Nanobody substitutions against Ichthyocystis BamD

The target was outer membrane protein assembly factor BamD from Ichthyocystis.

Target sequence: MRRFFLAVASVLALSGCAYLESVDVGPDLPPSSLYRMAQDDLDSGDYASAVRYYEALSNRFPNSTLTRNGEIELAYAYYKSDDPDQALAVCERFLRIYPTDKHADYALYLKALILYERDHYLLYAIAKQSPADRDPRSLQESFLAFKELVTKYPNSVLKRDAEKYMLDIDFLLAKHDLDVAIFYLEHSAYSAALSRFQSVIVNHPNSPLRKNALEKVAYCYNKMGMKQLALDTEKIISSNYPKTHK

Starting nanobody, numbered sequentially rather than by an antibody scheme: QVQLVESGGGLVQAGGSLRLSCAVSGRRFSRLNMGWFRQAPGKEREFVAGIAGFFDPTYVADSAKGRFTISRDNAKNSVYLQMDSLKPEDTALYYCAAADYSGNVNFGNPRDYQYWGQGTQVTVSS

Backbone model:
């Protein structure tokens, strides 16, 4: 009875899977037909179907120039079909195999965007509870991917948008360090707080949060009995952020 | 082949608005980099605004920043240039251009665009 049910279930499952795969793609299509069908589906917004045709092209004809040309389109189709992990895997594979391809800037951009979206949500969702326990690694990796795009492809149409993301990421990373430092302050851990405020000053020198971090460094020095260092820090603040009467 | 047809040009009073359209024929519209250029008599063709394929990042030249907006409608295979607060110096023949997506495309360089429209005249009177 169990062997009969397993055999029937296996036959039904295999038949269902084989039927769906056969109907969706077709086993004997040439690479140009797979590529055209994938692009038609991509252009019409049928991203799940586009993925099937791009994957068939990649699996059946791995050495075709059409497969190479379709890889970034496949990554985009994965991303648009709400599969960012597969989109990222395709981008990373493409960059590893074809690091100088004319679409490498697009692969870097999509990789960086996926990483930005991954940790950006987590930072805002989790930071309320314990900012000291959060590591914004995906945001750091996103920044590096956008930076690589900007430095290697200075004429890319994606450059200005990548630069805007880099500014936003720099602010978020500085804010993360600031929030961690404030958490240490609230627990009277002045030495740990000082270290994190100093990280903002050193690692994010153009951040709008730099002045606030300097003010908190001076505060930490005062609480630690280091009055001369606090005064030296106040001189830096006055020099770098002079008050205006207008 | 990709064919581009501009429309929406005309005569408008200074401070007024126009919306230029570029109808794009052919496959891959959502994947094309699109640009608007203009050329006044006796001047070189200059970049006005661009929109990249896929994620639609946009760029507007400094001379038009804050006044012009580029957008696309993939359902209509069309690119638009919304021109507000028009000035007499905006008077020119406006061209739509398209390029295959590439990391080495310079939006501001006309030689990076493979396809061009015929142009539509915009005249701004005082």
């Amino acid at each position: 009875m169990r062997r009969f049910f397993l055999a029937v279930a296996s036959v039904l499952a295999l038949s269902g899977c084989a039927y769906l795969e056969s109907v969706d793609v077709g086993p004997d299509l040439p690479p140009s037909s797979l590529y055209r069908m994938a692009q038609d589906d991509l252009d019409s917004g049928d991203y799940a179907s586009a993925v099937r045709y791009y994957e068939a092209l990649s699996n059946r004809f791995p050495n075709s120039t059409l497969t190479r040309n379709g890889e970034i389109e496949l990554a985009y189709a994965y991303y648009k079909s709400d599969d960012p992990d597969q989109a990222l895997a395709v981008c990373e594979r493409f960059l590893r195999i074809y690091p100088t391809d004319k679409h490498a800037d697009y692969a870097l951009y999509l990789k960086a965007l996926i990483l930005y979206e991954r940790d950006h949500y987590l930072l805002y969702a989790i930071a309320k509870q314990s900012p000291a326990d959060r590591d914004p690694r995906s945001l750091q990796e996103s920044f590096l991917a956008f930076k690589e795009l900007v430095t290697k492809y200075p004429n890319s149409v994606l450059k200005r948008d990548a630069e805007k993301y880099m500014l936003d990421i720099d602010f978020l990373l500085a804010k993360h360090d600031l929030d961690v430092a404030i958490f240490y302050l609230e627990h009277s851990a002045y030495s740990a707080a000082l270290s994190r405020f100093q990280s903002v000053i050193v690692n994010h020198p153009n951040s709008p949060l730099r002045k606030n971090a300097l003010e908190k460094v001076a505060y930490c020095y005062n609480k630690m009995g280091m009055k001369q260092l606090a005064l030296d820090t106040e001189k830096i603040i006055s020099s770098n952020y002079p008050k205006t009467h207008k | 082949q990709v064919q581009l047809v501009e429309s929406g040009g005309g005569l408008v009073q200074a401070g007024g608005s126009l919306r230029l359209s570029c109808a794009v024929s052919g496959r891959r519209f959502s994947r094309l980099n699109m640009g608007w250029f203009r050329q006044a008599p006796g001047k070189e063709r200059e970049f006005v605004a661009g929109i990249a394929g896929f994620f639609d990042p946009t760029y507007v030249a400094d001379s038009a920043k804050g006044r012009f907006t580029i957008s696309r409608d993939n359902a209509k295979n069309s690119v638009y240039l919304q021109m507000d607060s028009l000035k007499p110096e905006d008077t020119a023949l406006y061209y739509c251009a398209a390029a295959d997506y590439s990391g080495n495309v310079n939006f501001g360089n006309p030689r990076d665009y493979q396809y061009w429209g015929q142009g539509t005249q915009v005249t701004v009177s005082s």

All structures and binding changes described here were computed, and none was measured in the lab.

Step 1. The binder received F54I in CDR2 and F107V in CDR3. F54 had rested against target Y76 and Y106, with a backbone hydrogen bond to Y76, while F107 had touched target V157. Together, the substitutions sharply decreased predicted affinity, and the starting design remained the incumbent. I54 kept both interactions with Y76 but no longer reached Y106, and V107 still met V157. Binder G103 also lost its backbone hydrogen bond to target D105. Removing two aromatic rings may have left the interface less well filled, but the cost could not be assigned to either substitution.

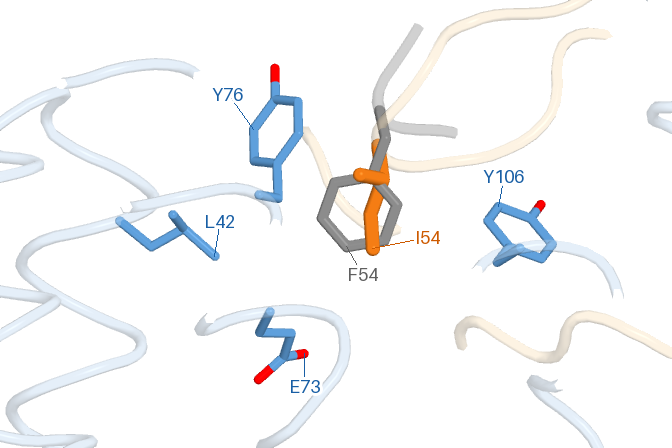
F54I near target L42, E73, Y76 and Y106, with the old side chain in gray, the new one in orange and target residues in blue. Each close-up shows one of several predicted models, with close polar atoms joined by dashes; the text follows the consensus of the predictions, so the two can differ.

Step 2. F54L alone replaced the same CDR2 ring that lay against target Y76 and Y106. Predicted affinity improved over the starting design, and this variant became the incumbent. L54 touched both tyrosines and kept the backbone hydrogen bond to Y76, while neighbouring binder G53 gained a backbone hydrogen bond to target Y106. An aromatic ring was evidently unnecessary here. Leucine probably preserved the hydrophobic contact while letting the loop settle more comfortably.

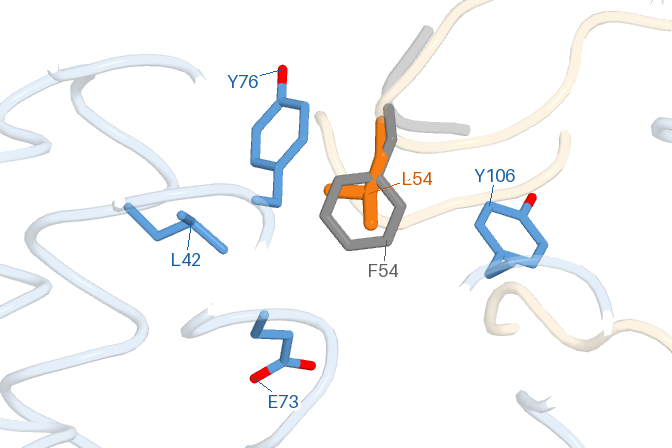
F54L beside target L42, E73, Y76 and Y106.

Step 3. R28G in CDR1 was paired with G103S in CDR3. R28 had only grazed target D43, and G103 had hydrogen bonded through its backbone to target D105 and the backbone of target K102. The variant's modelled engagement with the target intensified, and both substitutions were carried forward. G28 made a backbone hydrogen bond to D43, although binder S30 lost its bond to that residue. S103 kept the backbone pairing with K102, bonded to the same backbone through its hydroxyl, and sat against target D105 and Y153 in place of the earlier bond to D105. Glycine's flexibility and serine's small polar side chain could each have helped.

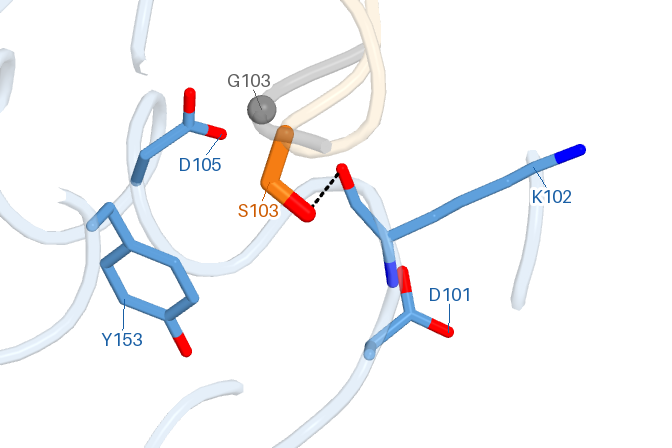
G103S among target D101, K102, D105 and Y153.

Step 4. F55W and P57W in CDR2 came with V105L in CDR3. F55 had nestled among target Y76, Y79, Y106, Y109, L110 and L113. P57 had touched target L158 and D161, and V105 had met target V157. The changes greatly decreased the binder's predicted affinity and were dropped. W55 reached only Y76, Y106 and L110, W57 kept only D161, and L105 stayed on V157. Every side chain grew, yet the tryptophans touched less of the target, which suggested a poor match of shape at one or both sites.

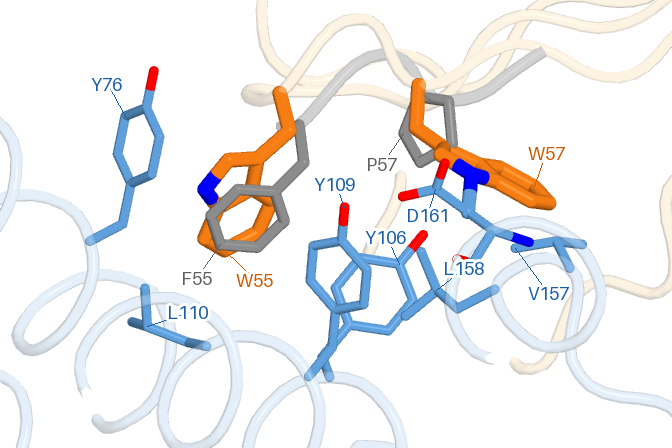
F55W and P57W with target Y76, Y106, Y109, L110, V157, L158 and D161.

Step 5. R31G in CDR1 was combined with S103D. R31 had lain along target Q39, L42 and E73 and formed a salt bridge with target D43, while S103 had held the backbone of target K102. The prediction was a decline in affinity from the incumbent, which stayed in place. G31 made no lasting contact, and D103 only brushed K102. Binder F29 and S30 gained hydrogen bonds to D43, but binder F55 lost target Y79 and L113. Either the loss of the long cationic side chain or the arrival of a carboxylate near target D105 could have been responsible.

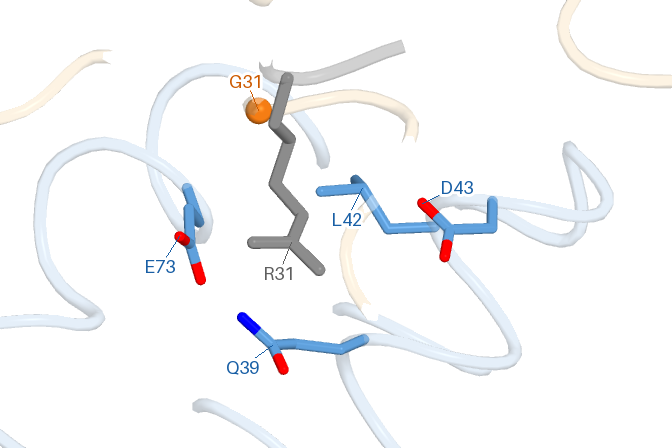
R31G near target Q39, L42, D43 and E73.

Step 6. The binder took L54I, Y59L and S103I together. L54 had contacted target Y76 and Y106, Y59 in CDR2 had leaned on and hydrogen bonded to target R160, and S103 had engaged target K102, D105 and Y153. Engagement faded in the prediction, and none of the three was kept. I54 retained leucine's contacts and L59 touched R160 without the hydrogen bond, but I103 found no stable partner. Binder N33 let go of target Y106 and V157, and binder R27 of target R36, although binder F55 gained target L158. A branched hydrophobe may have suited the polar site at 103 poorly, though its effect was not isolated.

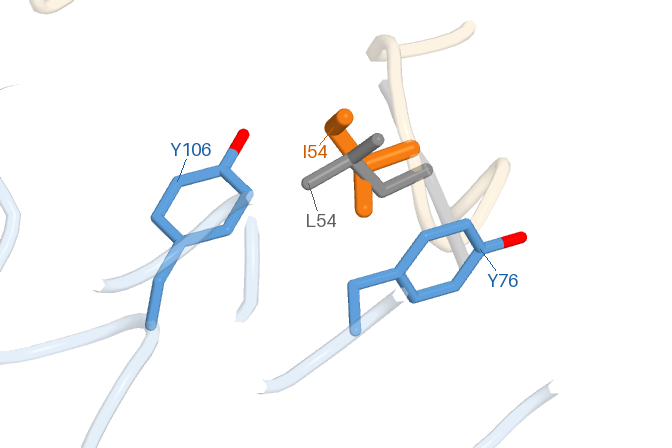
L54I beside target Y76 and Y106.

Step 7. R31F, L54R and N104G altered all three binder loops. R31 had supplied the salt bridge to target D43, L54 had lain against target Y76 and Y106, and N104 had made only glancing contact with target K102. These changes decreased predicted affinity severely, and the incumbent stood. The variant could not be placed reliably on the target, so its contacts were unknown. Putting a hydrophobe beside acidic residues and a charge on an aromatic surface plausibly mismatched both sites, and the glycine may also have loosened CDR3.

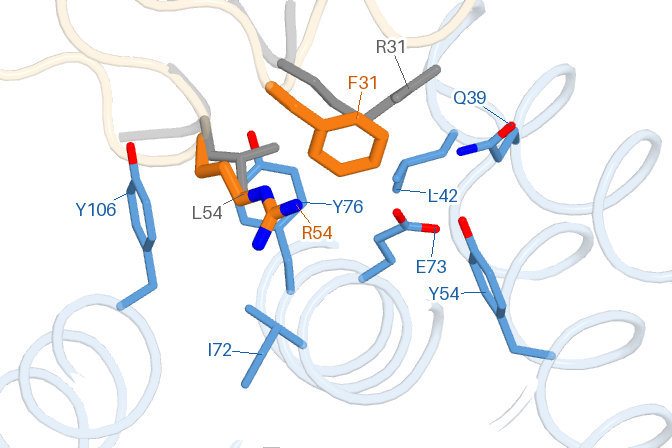
R31F and L54R with target Q39, L42, Y54, I72, E73, Y76 and Y106.

Step 8. Y101R changed a CDR3 tyrosine that had rested against target E73, H103 and Y106, hydrogen bonding to E73 and, through its backbone, to H103. Computed affinity showed a steep decline from the incumbent, and the substitution was discarded. R101 formed a salt bridge with E73, hydrogen bonded to H103, and touched target I72 and Y106. Elsewhere, binder N33, L54 and F55 lost target V157, Y106 and Y79, respectively. The new salt bridge apparently could not repay the cost of fitting a long, charged side chain into this site.

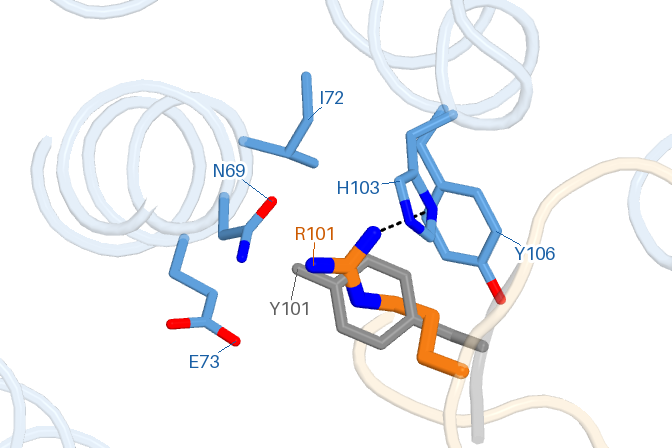
Y101R among target N69, I72, E73, H103 and Y106.

Step 9. P57R was combined with Y101L and S102N. P57 had touched target L158 and D161, Y101 had engaged target E73, H103 and Y106, and S102 had skimmed target K102, H103, D105 and Y106. The variant's predicted engagement remained about steady, so the incumbent was retained. R57 gave up L158 but formed a salt bridge with D161 and a hydrogen bond to target Y109. L101 touched only Y106, and N102 grazed K102. Binder S30 gained a hydrogen bond to target D43, and binder S103 bonded to the backbone of target A104 and D105. Gains may have offset losses, or each substitution may have mattered little.

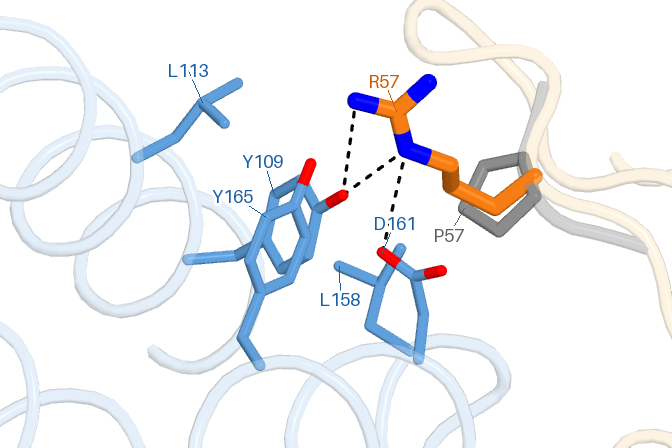
P57R near target Y109, L113, L158, D161 and Y165.

Step 10. Y101M alone replaced the binder tyrosine that contacted target E73, H103 and Y106. The change did not appreciably alter predicted affinity and was not adopted. M101 lay against H103 and Y106 without either of tyrosine's hydrogen bonds. Binder L54 also lost target Y106, and binder F55 lost target Y79 and L113. This suggested that those interactions were dispensable and that a flexible hydrophobe could stand in for the ring.

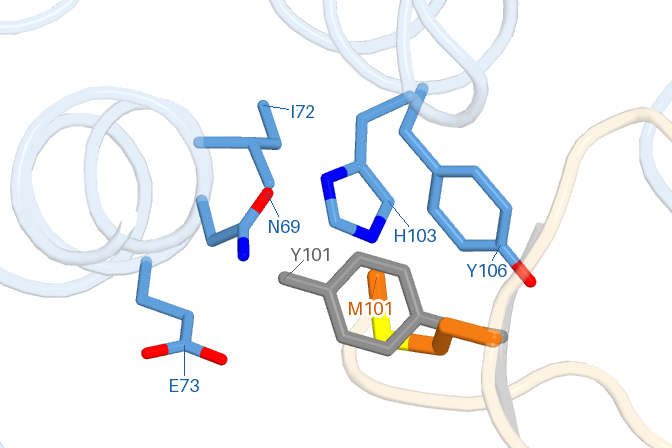
Y101M among target N69, I72, E73, H103 and Y106.

Step 11. Y101W put a larger ring where the binder tyrosine had met target E73, H103 and Y106. Expected affinity declined from the incumbent, so tyrosine stayed. W101 reproduced tyrosine's contacts and hydrogen bonds and also reached target I72, while binder N33, L54 and F55 lost the same partners as with arginine. Methionine had shared the L54 and F55 losses without penalty. Of these three single substitutions, only arginine and tryptophan reached I72 and separated N33 from target V157, hinting that too much reach at 101 disturbed the fit elsewhere.

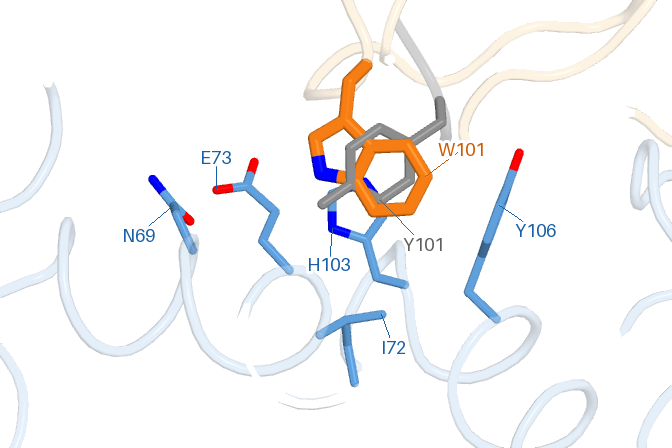
Y101W among target N69, I72, E73, H103 and Y106.

Step 12. F55D replaced the CDR2 ring surrounded by target Y76, Y79, Y106, Y109, L110 and L113. Modelled engagement faded drastically, and the incumbent was unchanged. No dependable arrangement of the complex emerged, so there were no new contacts to inspect. Aspartate probably left this tyrosine and leucine patch unfilled, and burying its charge would have meant shedding water with no positive partner to compensate.

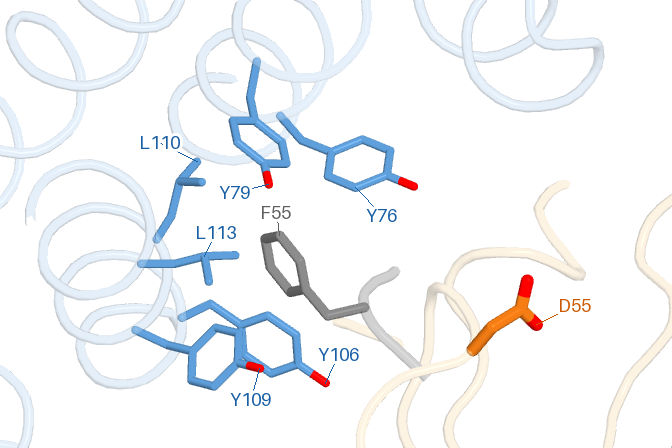
F55D, with the variant laid onto the earlier design's pose, among target Y76, Y79, Y106, Y109, L110 and L113.

Step 13. The binder received R31K, P57V and N106S. R31 had touched target Q39, L42 and E73 and paired with target D43, P57 had met target L158 and D161, and N106 in CDR3 had touched target N155. The changes increased predicted affinity, and all three entered the new incumbent. K31 lay along Q39 and E73 and formed its salt bridge with E73, while D43 took backbone hydrogen bonds from binder F29 and S30. V57 and S106 kept their predecessors' partners. Binder R27 gained target Q39, and binder F55 lost target Y79. Lysine may have let CDR1 satisfy both acidic residues, but the other substitutions could also have contributed.

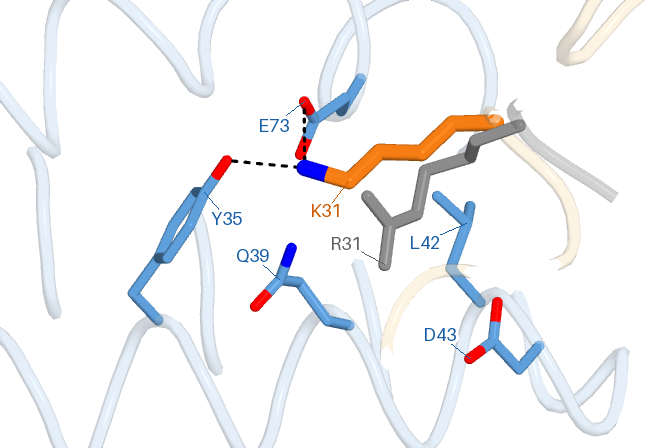
R31K near target Y35, Q39, L42, D43 and E73.

Step 14. R27Y changed a CDR1 arginine that had touched target R36, Q39 and D40, forming a salt bridge with D40 while sitting near the like charge of R36. Predicted affinity showed no real departure from the incumbent, and arginine was retained. Y27 touched only R36. Relief of the repulsion may have balanced the lost salt bridge, or this position may simply have contributed little.

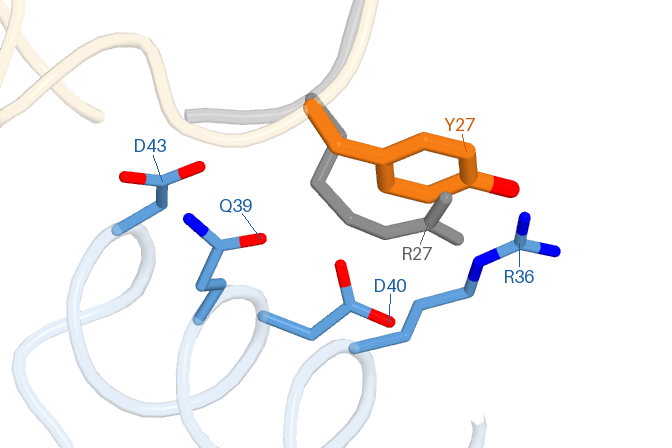
R27Y beside target R36, Q39, D40 and D43.

Step 15. L54N placed a similarly sized polar side chain where the binder leucine had contacted target Y76 and Y106. The variant's predicted engagement fell away sharply, and leucine stayed. N54 kept its contact and backbone hydrogen bond with Y76 but lost Y106. Binder G53 lost its bond to Y106, and binder A52 and K31 parted from target V157 and Q39, respectively. New contacts from binder S103 to target K102 and D105 did not make up the difference. An amide was probably a poor replacement for a hydrophobic surface against the tyrosine rings.

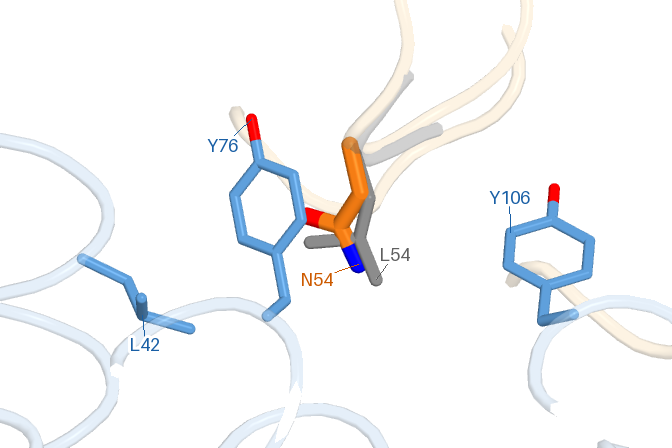
L54N beside target L42, Y76 and Y106.

The best design was the incumbent from step 13, carrying R28G, R31K, F54L, P57V, G103S and N106S. Its predicted binding was far better than that of the starting nanobody, and its interface was modelled with confidence.

Final sequence: QVQLVESGGGLVQAGGSLRLSCAVSGRGFSKLNMGWFRQAPGKEREFVAGIAGLFDVTYVADSAKGRFTISRDNAKNSVYLQMDSLKPEDTALYYCAAADYSSNVSFGNPRDYQYWGQGTQVTVSS

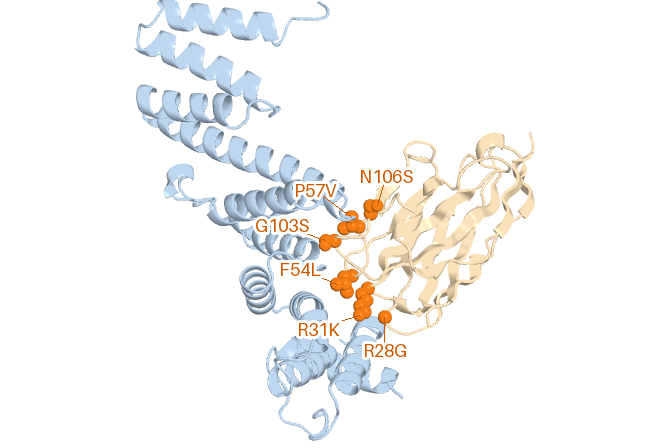
The whole final complex, with the target in pale blue, the binder in pale orange and side chains that differ from the start as orange spheres.

The predictions favored a hydrophobic CDR2 seated on the target patch of Y76, Y106, Y109 and L110. The clearest evidence supported phenylalanine at binder 55 and leucine at 54, which outperformed both phenylalanine and asparagine. Binder 101 did best with an uncharged side chain of moderate reach, tyrosine or methionine, against target H103 and Y106. Binder N33, A52 and F107 covered target V157, with V57 on target L158 and D161, although none of these was tested alone.

Around that core, the favored design was polar. It had serine at binder 103 against the target K102 backbone, lysine at 31 paired with target E73, and the backbone of binder 28 to 30 bonded to target D43. These preferences came from combined substitutions and were less certain, while binder 27 accepted either arginine or tyrosine. The predictions argued against aspartate at 55, asparagine at 54, and arginine or tryptophan at 101, and more tentatively against tryptophans at 55 and 57 or aspartate and isoleucine at 103. An added salt bridge or a larger contact surface was not enough when the side chain appeared to disturb the fit around it.